# Nanobody substitutions against the lactose-specific IIa component

The target is the lactose-specific IIa component of the PTS system from Bacillota. Its binding site is a helical surface where nonpolar side chains lie among amides, histidines and charged groups. A binder has to cover the greasy parts while leaving each polar group either a partner or access to water.

Target sequence: MTKEDVQMLAFQMISLAGNAMDCFYNSLLEKQQGNQQQSDELFEEGEKNLNECHQIQTNLIQEETRGGELPYSLIMTHAQDHFTNALNWKMMVKLLMNDKT

Starting nanobody (VHH) sequence: QVQLQESGGGLVQPGGSLRLSCAASGYTSRYQPMSWVRQAPGEGREWVSYIYQYYGITYYADSVKGRFTIARDNVKNTLYLLMDSLKSDDTAVYYCARYPYFVPPPADYSPIDVWGQGTQVTVSS

In silico complex, binder last:
């Protein structure tokens, strides 16, 4: 993979993970306002985006373990941080929405 | 539940200028790119311009580079296309579109999840 290829994947991961974080945050806000249906739709959209981001990460890990070259990119490091934050937001929002789990 | 509505189309003389607007209703994310796509009579759709606001990245088709400018105002939740030096070949219906995530140009239309209604631009004598 070229450095440009890695940067384009990083932009895609940031886009997916960033939107997932926004979806989870707004899902919680809608629930607090009594808008359960809108809350559920946002949470599902967040999950879809997060799963797509996870697939990109999985493919990159598989390429690296097969001996593929992955050039260093600060933008890719930033993308991994976004992905991890989105996972954490999903877990926290899910706990807050259930109250007793 | 995002809806896109274009405005600002019309009849303009060659060499003229026009500004298209696309108002988004509902939530839009700085992480979701937006695009202008046009379709001339009897032709397929042509991607015109693309913006990924989170990094301030813009892309243009070669046919419009240097003449068109894409911009997004997140406060007004509005996408713009500033068109200068218009030619008869620019006559088309112009659509505002949203991608659910970043896709490198030239864009595949299958990822677009929201389309506007379109606005007619006619460049004629």
């Amino acid at each position: 993979m070229t450095k440009e290829d890695v940067q384009m994947l990083a932009f895609q991961m940031i886009s997916l993970a960033g939107n997932a974080m926004d979806c989870f945050y707004n899902s919680l806000l809608e629930k607090q306002q009594g808008n359960q249906q809108q809350s559920d739709e946002l949470f599902e959209e967040g999950e879809k985006n997060l799963n797509e981001c996870h697939q990109i990460q999985t493919n990159l890990i598989q390429e690296e373990t097969r001996g593929g070259e992955l050039p260093y990119s600060l933008i890719m490091t930033h993308a991994q941080d976004h992905f991890t934050n989105a996972l954490n937001w999903k877990m926290m929002v899910k706990l807050l929405m259930n109250d007793k789990t | 539940q995002v809806q896109l509505q274009e405005s600002g189309g019309g009849l303009v003389q060659p060499g003229g200028s026009l500004r298209l607007s696309c108002a988004a209703s509902g939530y839009t994310s700085r992480y979701q790119p937006m695009s202008w796509v046009r379709q001339a009579p009897g032709e397929g759709r042509e991607w015109v311009s693309y913006i990924y606001q989170y990094y301030g990245i813009t892309y243009y088709a070669d046919s419009v580079k240097g003449r068109f400018t894409i911009a997004r105002d997140n406060v007004k939740n509005t996408l713009y296309l500033l068109m200068d030096s218009l030619k008869s070949d620019d006559t088309a219906v112009y659509y505002c579109a949203r991608y659910p995530y970043f896709v490198p140009p030239p864009a595949d239309y299958s990822p677009i999840d929201v389309w506007g209604q379109g606005t007619q631009v006619t460049v004629s004598s």

All structures and outcomes here come from computational prediction, and none has been measured in an assay. Residues are numbered sequentially along each chain, without an antibody numbering scheme. Every substitution is in the nanobody, and each trial is built on the running best and ranked against it for predicted binding.

## P100R

P100, in CDR3, only grazes target S15 and N49. With arginine here the design ranks higher and becomes the running best.

R100 forms a hydrogen bond to target N49 and a salt bridge with E52, although it also comes near the positive charge of K48. The likely benefit is that its polar tip engages a patch to which a proline side chain cannot hydrogen-bond.

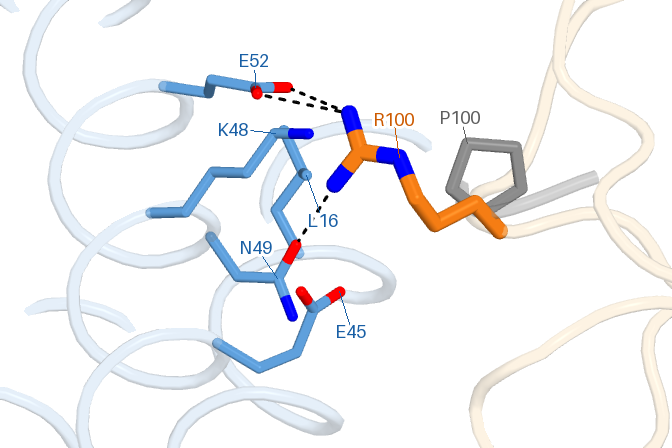
P100R is shown with the old side chain in gray, the new one in orange, and target residues including K48, N49 and E52 in blue. Here and below, any dashes link polar atoms that lie close in one sampled model; the description keeps to bonds found in a majority of the models.

## R30Y/R100S

R30, in CDR1, has no lasting contact with the target, while R100 bonds to target N49 and E52. The pair is expected to hurt, so both arginines stay.

Y30 finds no steady partner either, and S100 merely brushes target S15 and N49. Binder Y27 picks up a hydrogen bond to target D22. Serine is probably too short to engage the polar patch, though an effect of R30Y cannot be excluded.

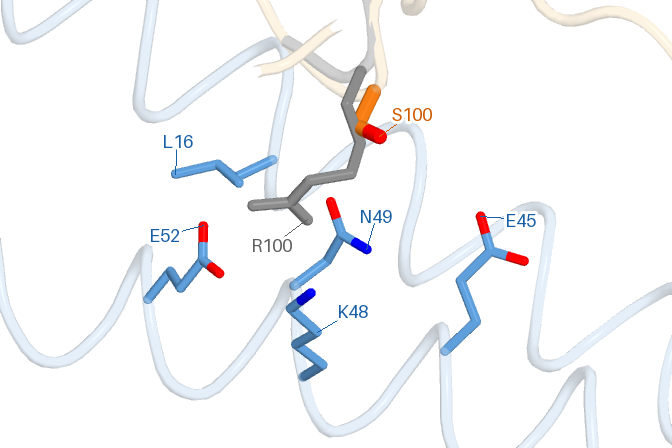
R100S is shown near target K48, N49 and E52.

## P33L

P33, in CDR1, makes only glancing contact with target S15. The leucine variant ranks far lower and is set aside.

The nanobody can no longer be placed reliably on the target, and the small original contact does not explain so large a drop. Proline may hold the loop in shape, or there may be no room for a bigger side chain.

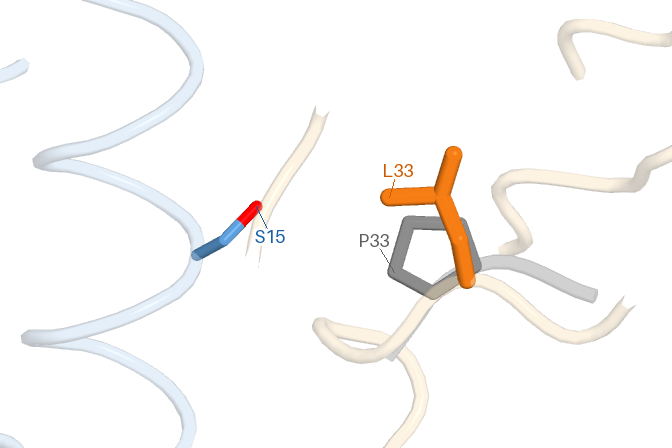
P33L is shown beside target S15.

## S29D/Y31P

In CDR1, S29 hydrogen-bonds to target D22. Y31 lies across target I14, S15, G18, N19, D22 and H82, and its backbone bonds to S15. Together the substitutions rank lower, leaving the running best unchanged.

D29 puts a negative charge beside target D22, and P31 keeps no steady contact. Binder R30, Q32 and R100 find new contacts, but Q32 leaves target N19, and binder Y52 loses its bonds to the target backbone. Charge repulsion and the missing aromatic ring are both plausible causes.

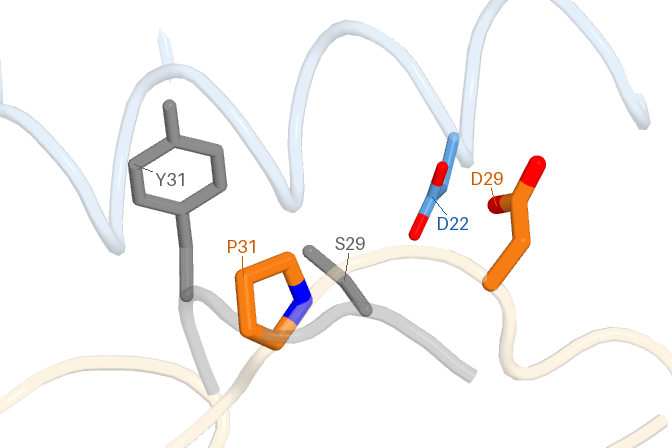
S29D/Y31P is shown with target D22, with the old binder laid onto the new pose.

## Y27F/Y101E

In the running best, Y27 of CDR1 rests against target N26, and Y101 of CDR3 against target Q12 and L16. This combination is expected to hurt and is not kept.

F27 touches target D22 and N26. E101 still meets target L16 but sits near the like charge of E52. Elsewhere, binder R100 loses its bond to target N49, while binder Y55 reaches target I75. An acid beside an acid is the likelier problem, although the two substitutions are not separated here.

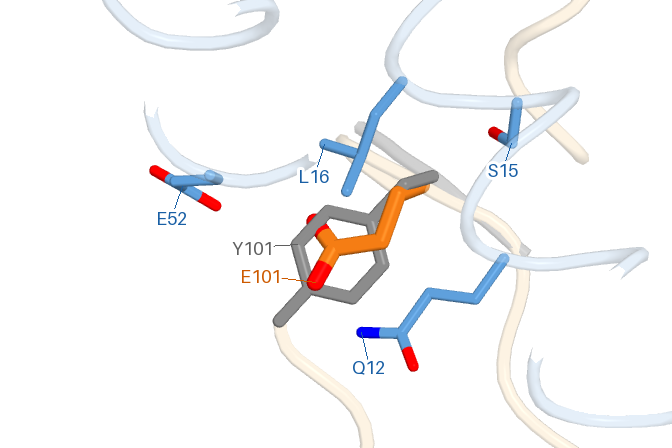
Y101E is shown among target Q12, S15, L16 and E52.

## Y52P/R100H

Y52, in CDR2, lies against target F11 and S15 and hydrogen-bonds to their backbone. R100 pairs with target N49 and E52. The variant ranks far below the running best and is dropped.

No dependable binding geometry emerges, so there are no new contacts to read. Proline removes a ring from the interface and may distort CDR2, while histidine is shorter than arginine and mostly uncharged. Either could contribute.

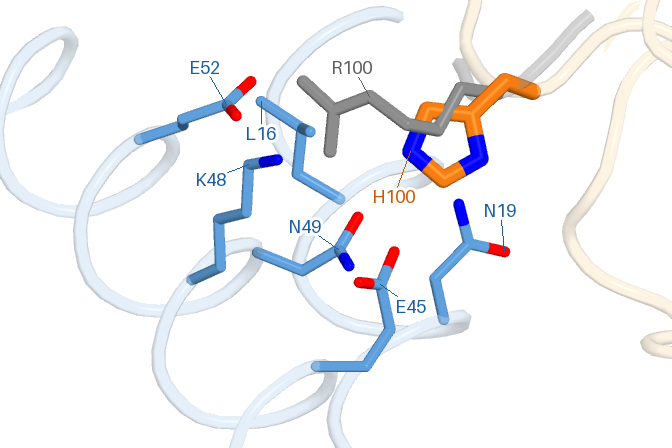
R100H is shown near target K48, N49 and E52.

## Y101F/F102E

Y101 contacts target Q12 and L16. Its CDR3 neighbor F102 nestles among target M8, F11 and Q12, with a backbone hydrogen bond to S15. Changing both is expected to hurt greatly, and neither change is carried forward.

The predicted placement of the nanobody becomes uncertain. Y101F removes only a hydroxyl, whereas F102E brings a carboxylate to a largely nonpolar patch. The cost of burying that charge makes F102E the stronger suspect.

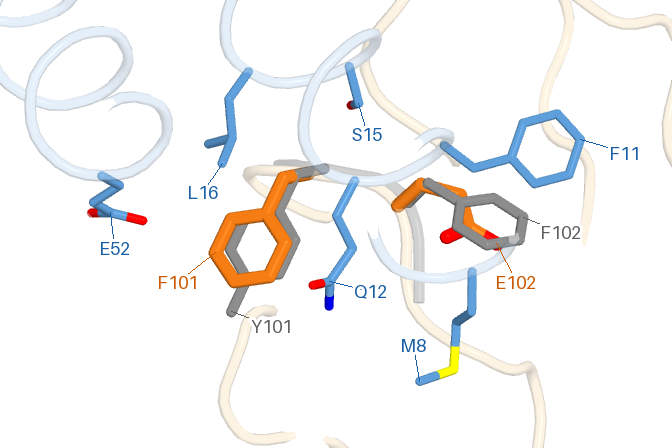
Y101F/F102E is shown with target M8, F11, Q12 and L16.

## S29Q

S29 makes a hydrogen bond from CDR1 to target D22. Glutamine ranks lower, so serine remains.

Q29 only skims target N19 and D22, and binder Y31 loses its contact with N19. Glutamine can donate hydrogen bonds, but it seems too long for a gap that serine spans well.

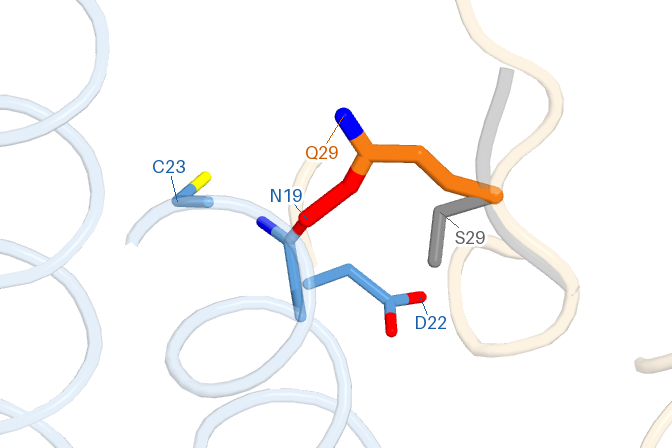
S29Q is shown beside target N19, D22 and C23.

## Y101F/P104R

Y101 sits against target Q12 and L16, and P104, further along CDR3, touches target M8. This pair ranks higher, and both substitutions join P100R in the running best.

F101 keeps the contacts of the tyrosine, suggesting that the hydroxyl is dispensable. R104 still touches target M8 and adds a salt bridge with D5. Arginine plausibly suits this spot because its hydrocarbon stem can lie on methionine while its tip reaches an acid, but the gain belongs to the pair.

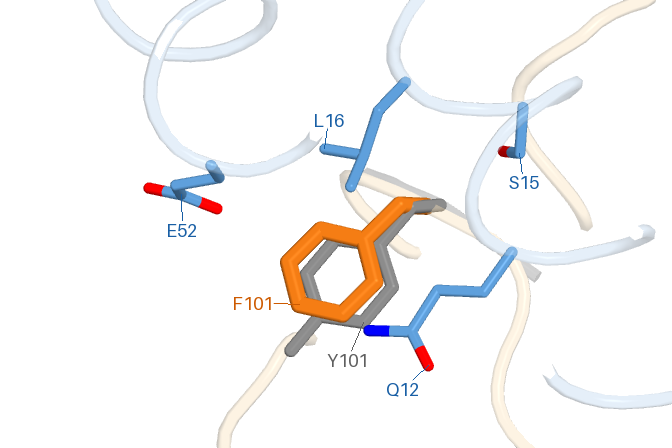
Y101F is shown with target Q12, S15, L16 and E52.

## P33H/Y55A

P33 lightly touches target S15, and Y55, in CDR2, covers target F11 and I14. The result ranks far lower and is discarded.

H33 hydrogen-bonds to target S15, and A55 retains only F11. Binder S29 and the R100 backbone gain bonds to target N19, while binder Y31 and Q32 lose contact with it. Binder Y52 also loses its bond to the backbone of target F11. As with P33L, replacing the proline may disturb CDR1, and the smaller side chain at 55 may add to the cost.

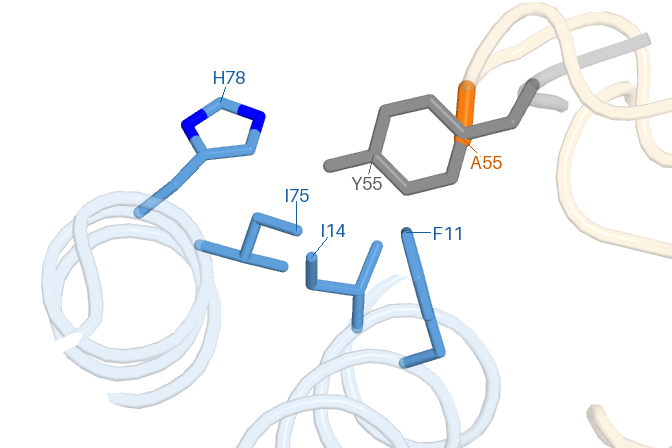
Y55A is shown near target F11, I14, I75 and H78.

## F101T/F102N

F101 contacts target Q12 and L16, while F102 contacts target M8, F11 and Q12 and bonds through its backbone to S15. These substitutions are expected to hurt severely, so both rings stay.

The prediction does not settle on a bound arrangement. Small polar side chains probably cannot replace the broad nonpolar surface that the phenylalanines lay on this helix.

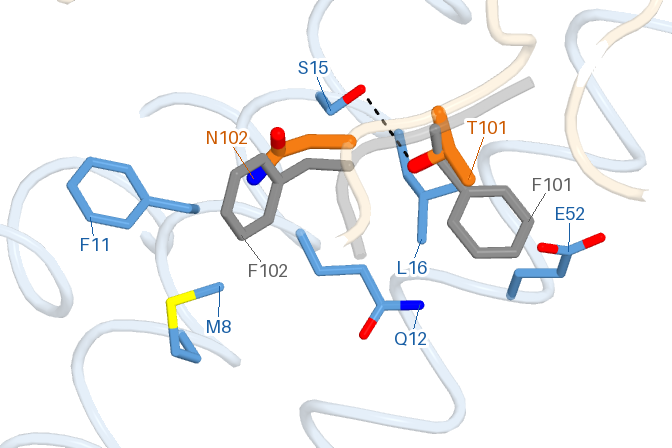
F101T/F102N is shown with target M8, F11, Q12 and L16.

## F101G/F102P

The same two CDR3 rings together span target M8, F11, Q12 and L16. With glycine and proline in their place, the design ranks far lower and is not retained.

Again there is no trustworthy model of the complex. Beyond removing both rings, the pair may reshape the loop: glycine loosens the backbone, while proline restricts it and has no amide hydrogen to donate.

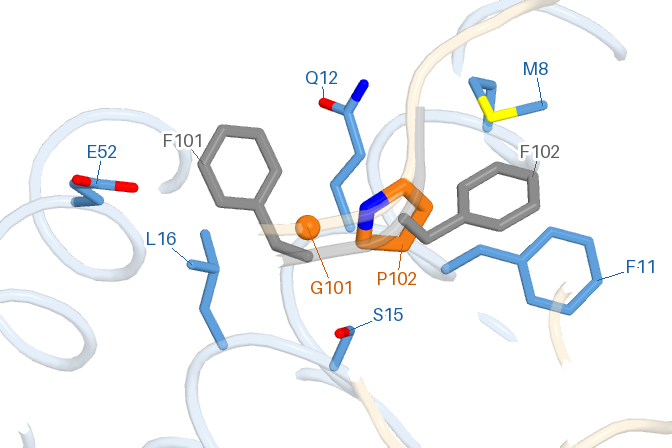
F101G/F102P is shown among target M8, F11, Q12, S15 and L16.

## Y31V/Y52D

Y31 stretches over the target from I14 to D22 and also meets H82, while Y52 lies on target F11 and S15 and bonds to their backbone. The variant ranks far lower, and the running best stands.

Where the nanobody would sit is unclear. Valine likely covers too little of the surface under Y31, and aspartate would bring a charge up to the ring of target F11. Their shares of the loss are unknown.

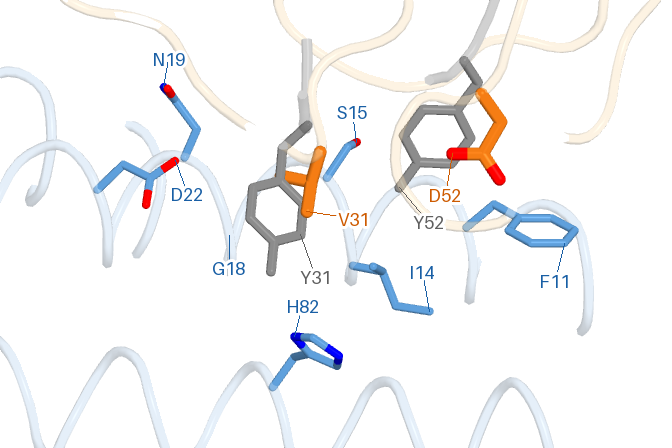
Y31V/Y52D is shown with target F11, I14, S15, D22 and H82.

## Y27F

In the current running best, Y27 hydrogen-bonds to target D22. Phenylalanine ranks about the same, and tyrosine is retained.

F27 leans on target D22 and N26, which may offset the lost bond. This neutral result also supports Y101E as the costly half of Y27F/Y101E.

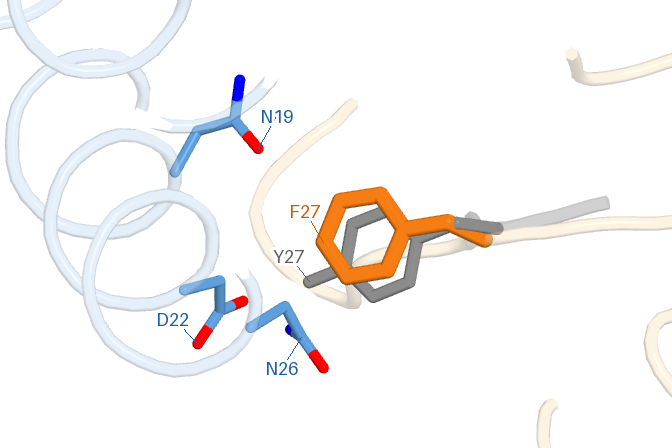
Y27F is shown beside target N19, D22 and N26.

## Y52F/Y55L

In CDR2, Y52 contacts target F11 and S15 and bonds to their backbone, and Y55 contacts target F11 and I14. The pair is expected to help, and both substitutions enter the running best.

F52 stays against target F11 and S15 without the hydrogen bonds, and L55 touches only F11. Binder R104 gains contact and a salt bridge with target E4. Less polar side chains may suit the surroundings of target F11, since a buried hydroxyl must give up its water. The local contacts alone do not explain the gain, and neither substitution can be credited separately.

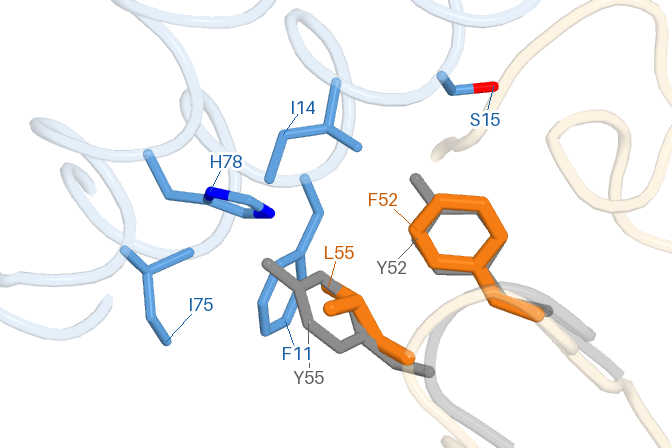
Y52F/Y55L is shown with target F11, I14 and S15.

## R100N

R100 bonds to target N49 and forms a salt bridge with E52, close to the like charge of K48. Asparagine leaves the ranking essentially level, so arginine stays.

N100 hydrogen-bonds to target E45 and N49. Binder Q32 gains a bond to target E45 and binder Y27 touches target C23, while R104 loses its salt bridge with target E4. Arginine and asparagine both bond to N49, which proline and serine only graze, so engaging this patch seems to matter more than carrying a charge.

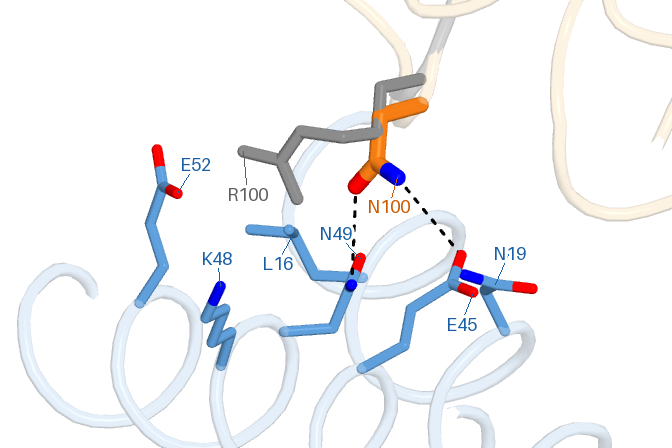
R100N is shown near target E45, K48, N49 and E52.

## Y54R/F102W

Y54, in CDR2, rests on target I14 and H82 and hydrogen-bonds to H78 and H82. F102 fits against target M8, F11 and Q12. This variant ranks lower and is not adopted.

R54 keeps only the bond to target H78. W102 preserves the phenylalanine's contacts, including the backbone bond to target S15, while binder R104 no longer lies against target E4. The losses at 54 offer the simplest explanation, though the bulk of tryptophan may also count.

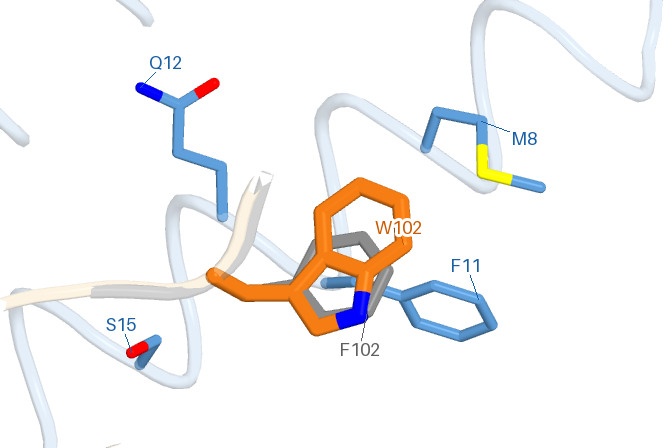
F102W is shown with target M8, F11, Q12 and S15.

## Y52F/Y55L/P100R/Y101F/P104R

The best design overall carries these five substitutions. It ranks far higher than the starting nanobody, and its interface is predicted with confidence.

Final sequence: QVQLQESGGGLVQPGGSLRLSCAASGYTSRYQPMSWVRQAPGEGREWVSYIFQYLGITYYADSVKGRFTIARDNVKNTLYLLMDSLKSDDTAVYYCARYRFFVRPPADYSPIDVWGQGTQVTVSS

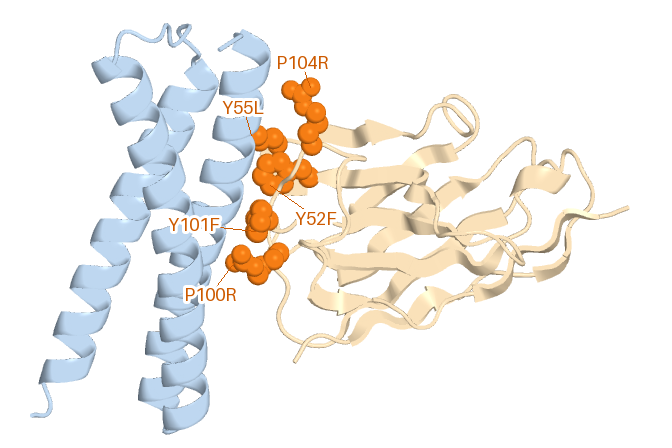
The whole final complex is shown with the target in pale blue, the binder in pale orange, and side chains that differ from the start as orange spheres.

## What this target wants from a binder

The predictions favor a largely aromatic core. Binder Y31 lies along the target helix around S15 and G18, Y54 meets target I14, H78 and H82, and F101 and F102 cover target M8, F11, Q12 and L16. Nonpolar binder F52, L55 and I57 surround target F11. Most of this evidence comes from paired substitutions, so it supports the group more firmly than any one member.

Around the core, the predictions favor polar side chains of suitable reach. These are a short serine at 29 for target D22, and arginine or asparagine at 100 for the patch around target N49. Arginine at 104, introduced along with F101, faces the target acids E4 and D5. Position 27 accepts tyrosine or phenylalanine.

The predictions disfavor acids beside target D22 or E52, and trading the rings at 31, 52, 54, 101 or 102 for small or charged residues or proline. They also favor keeping binder P33: it hardly contacts the target, yet both variants that replace it rank far lower.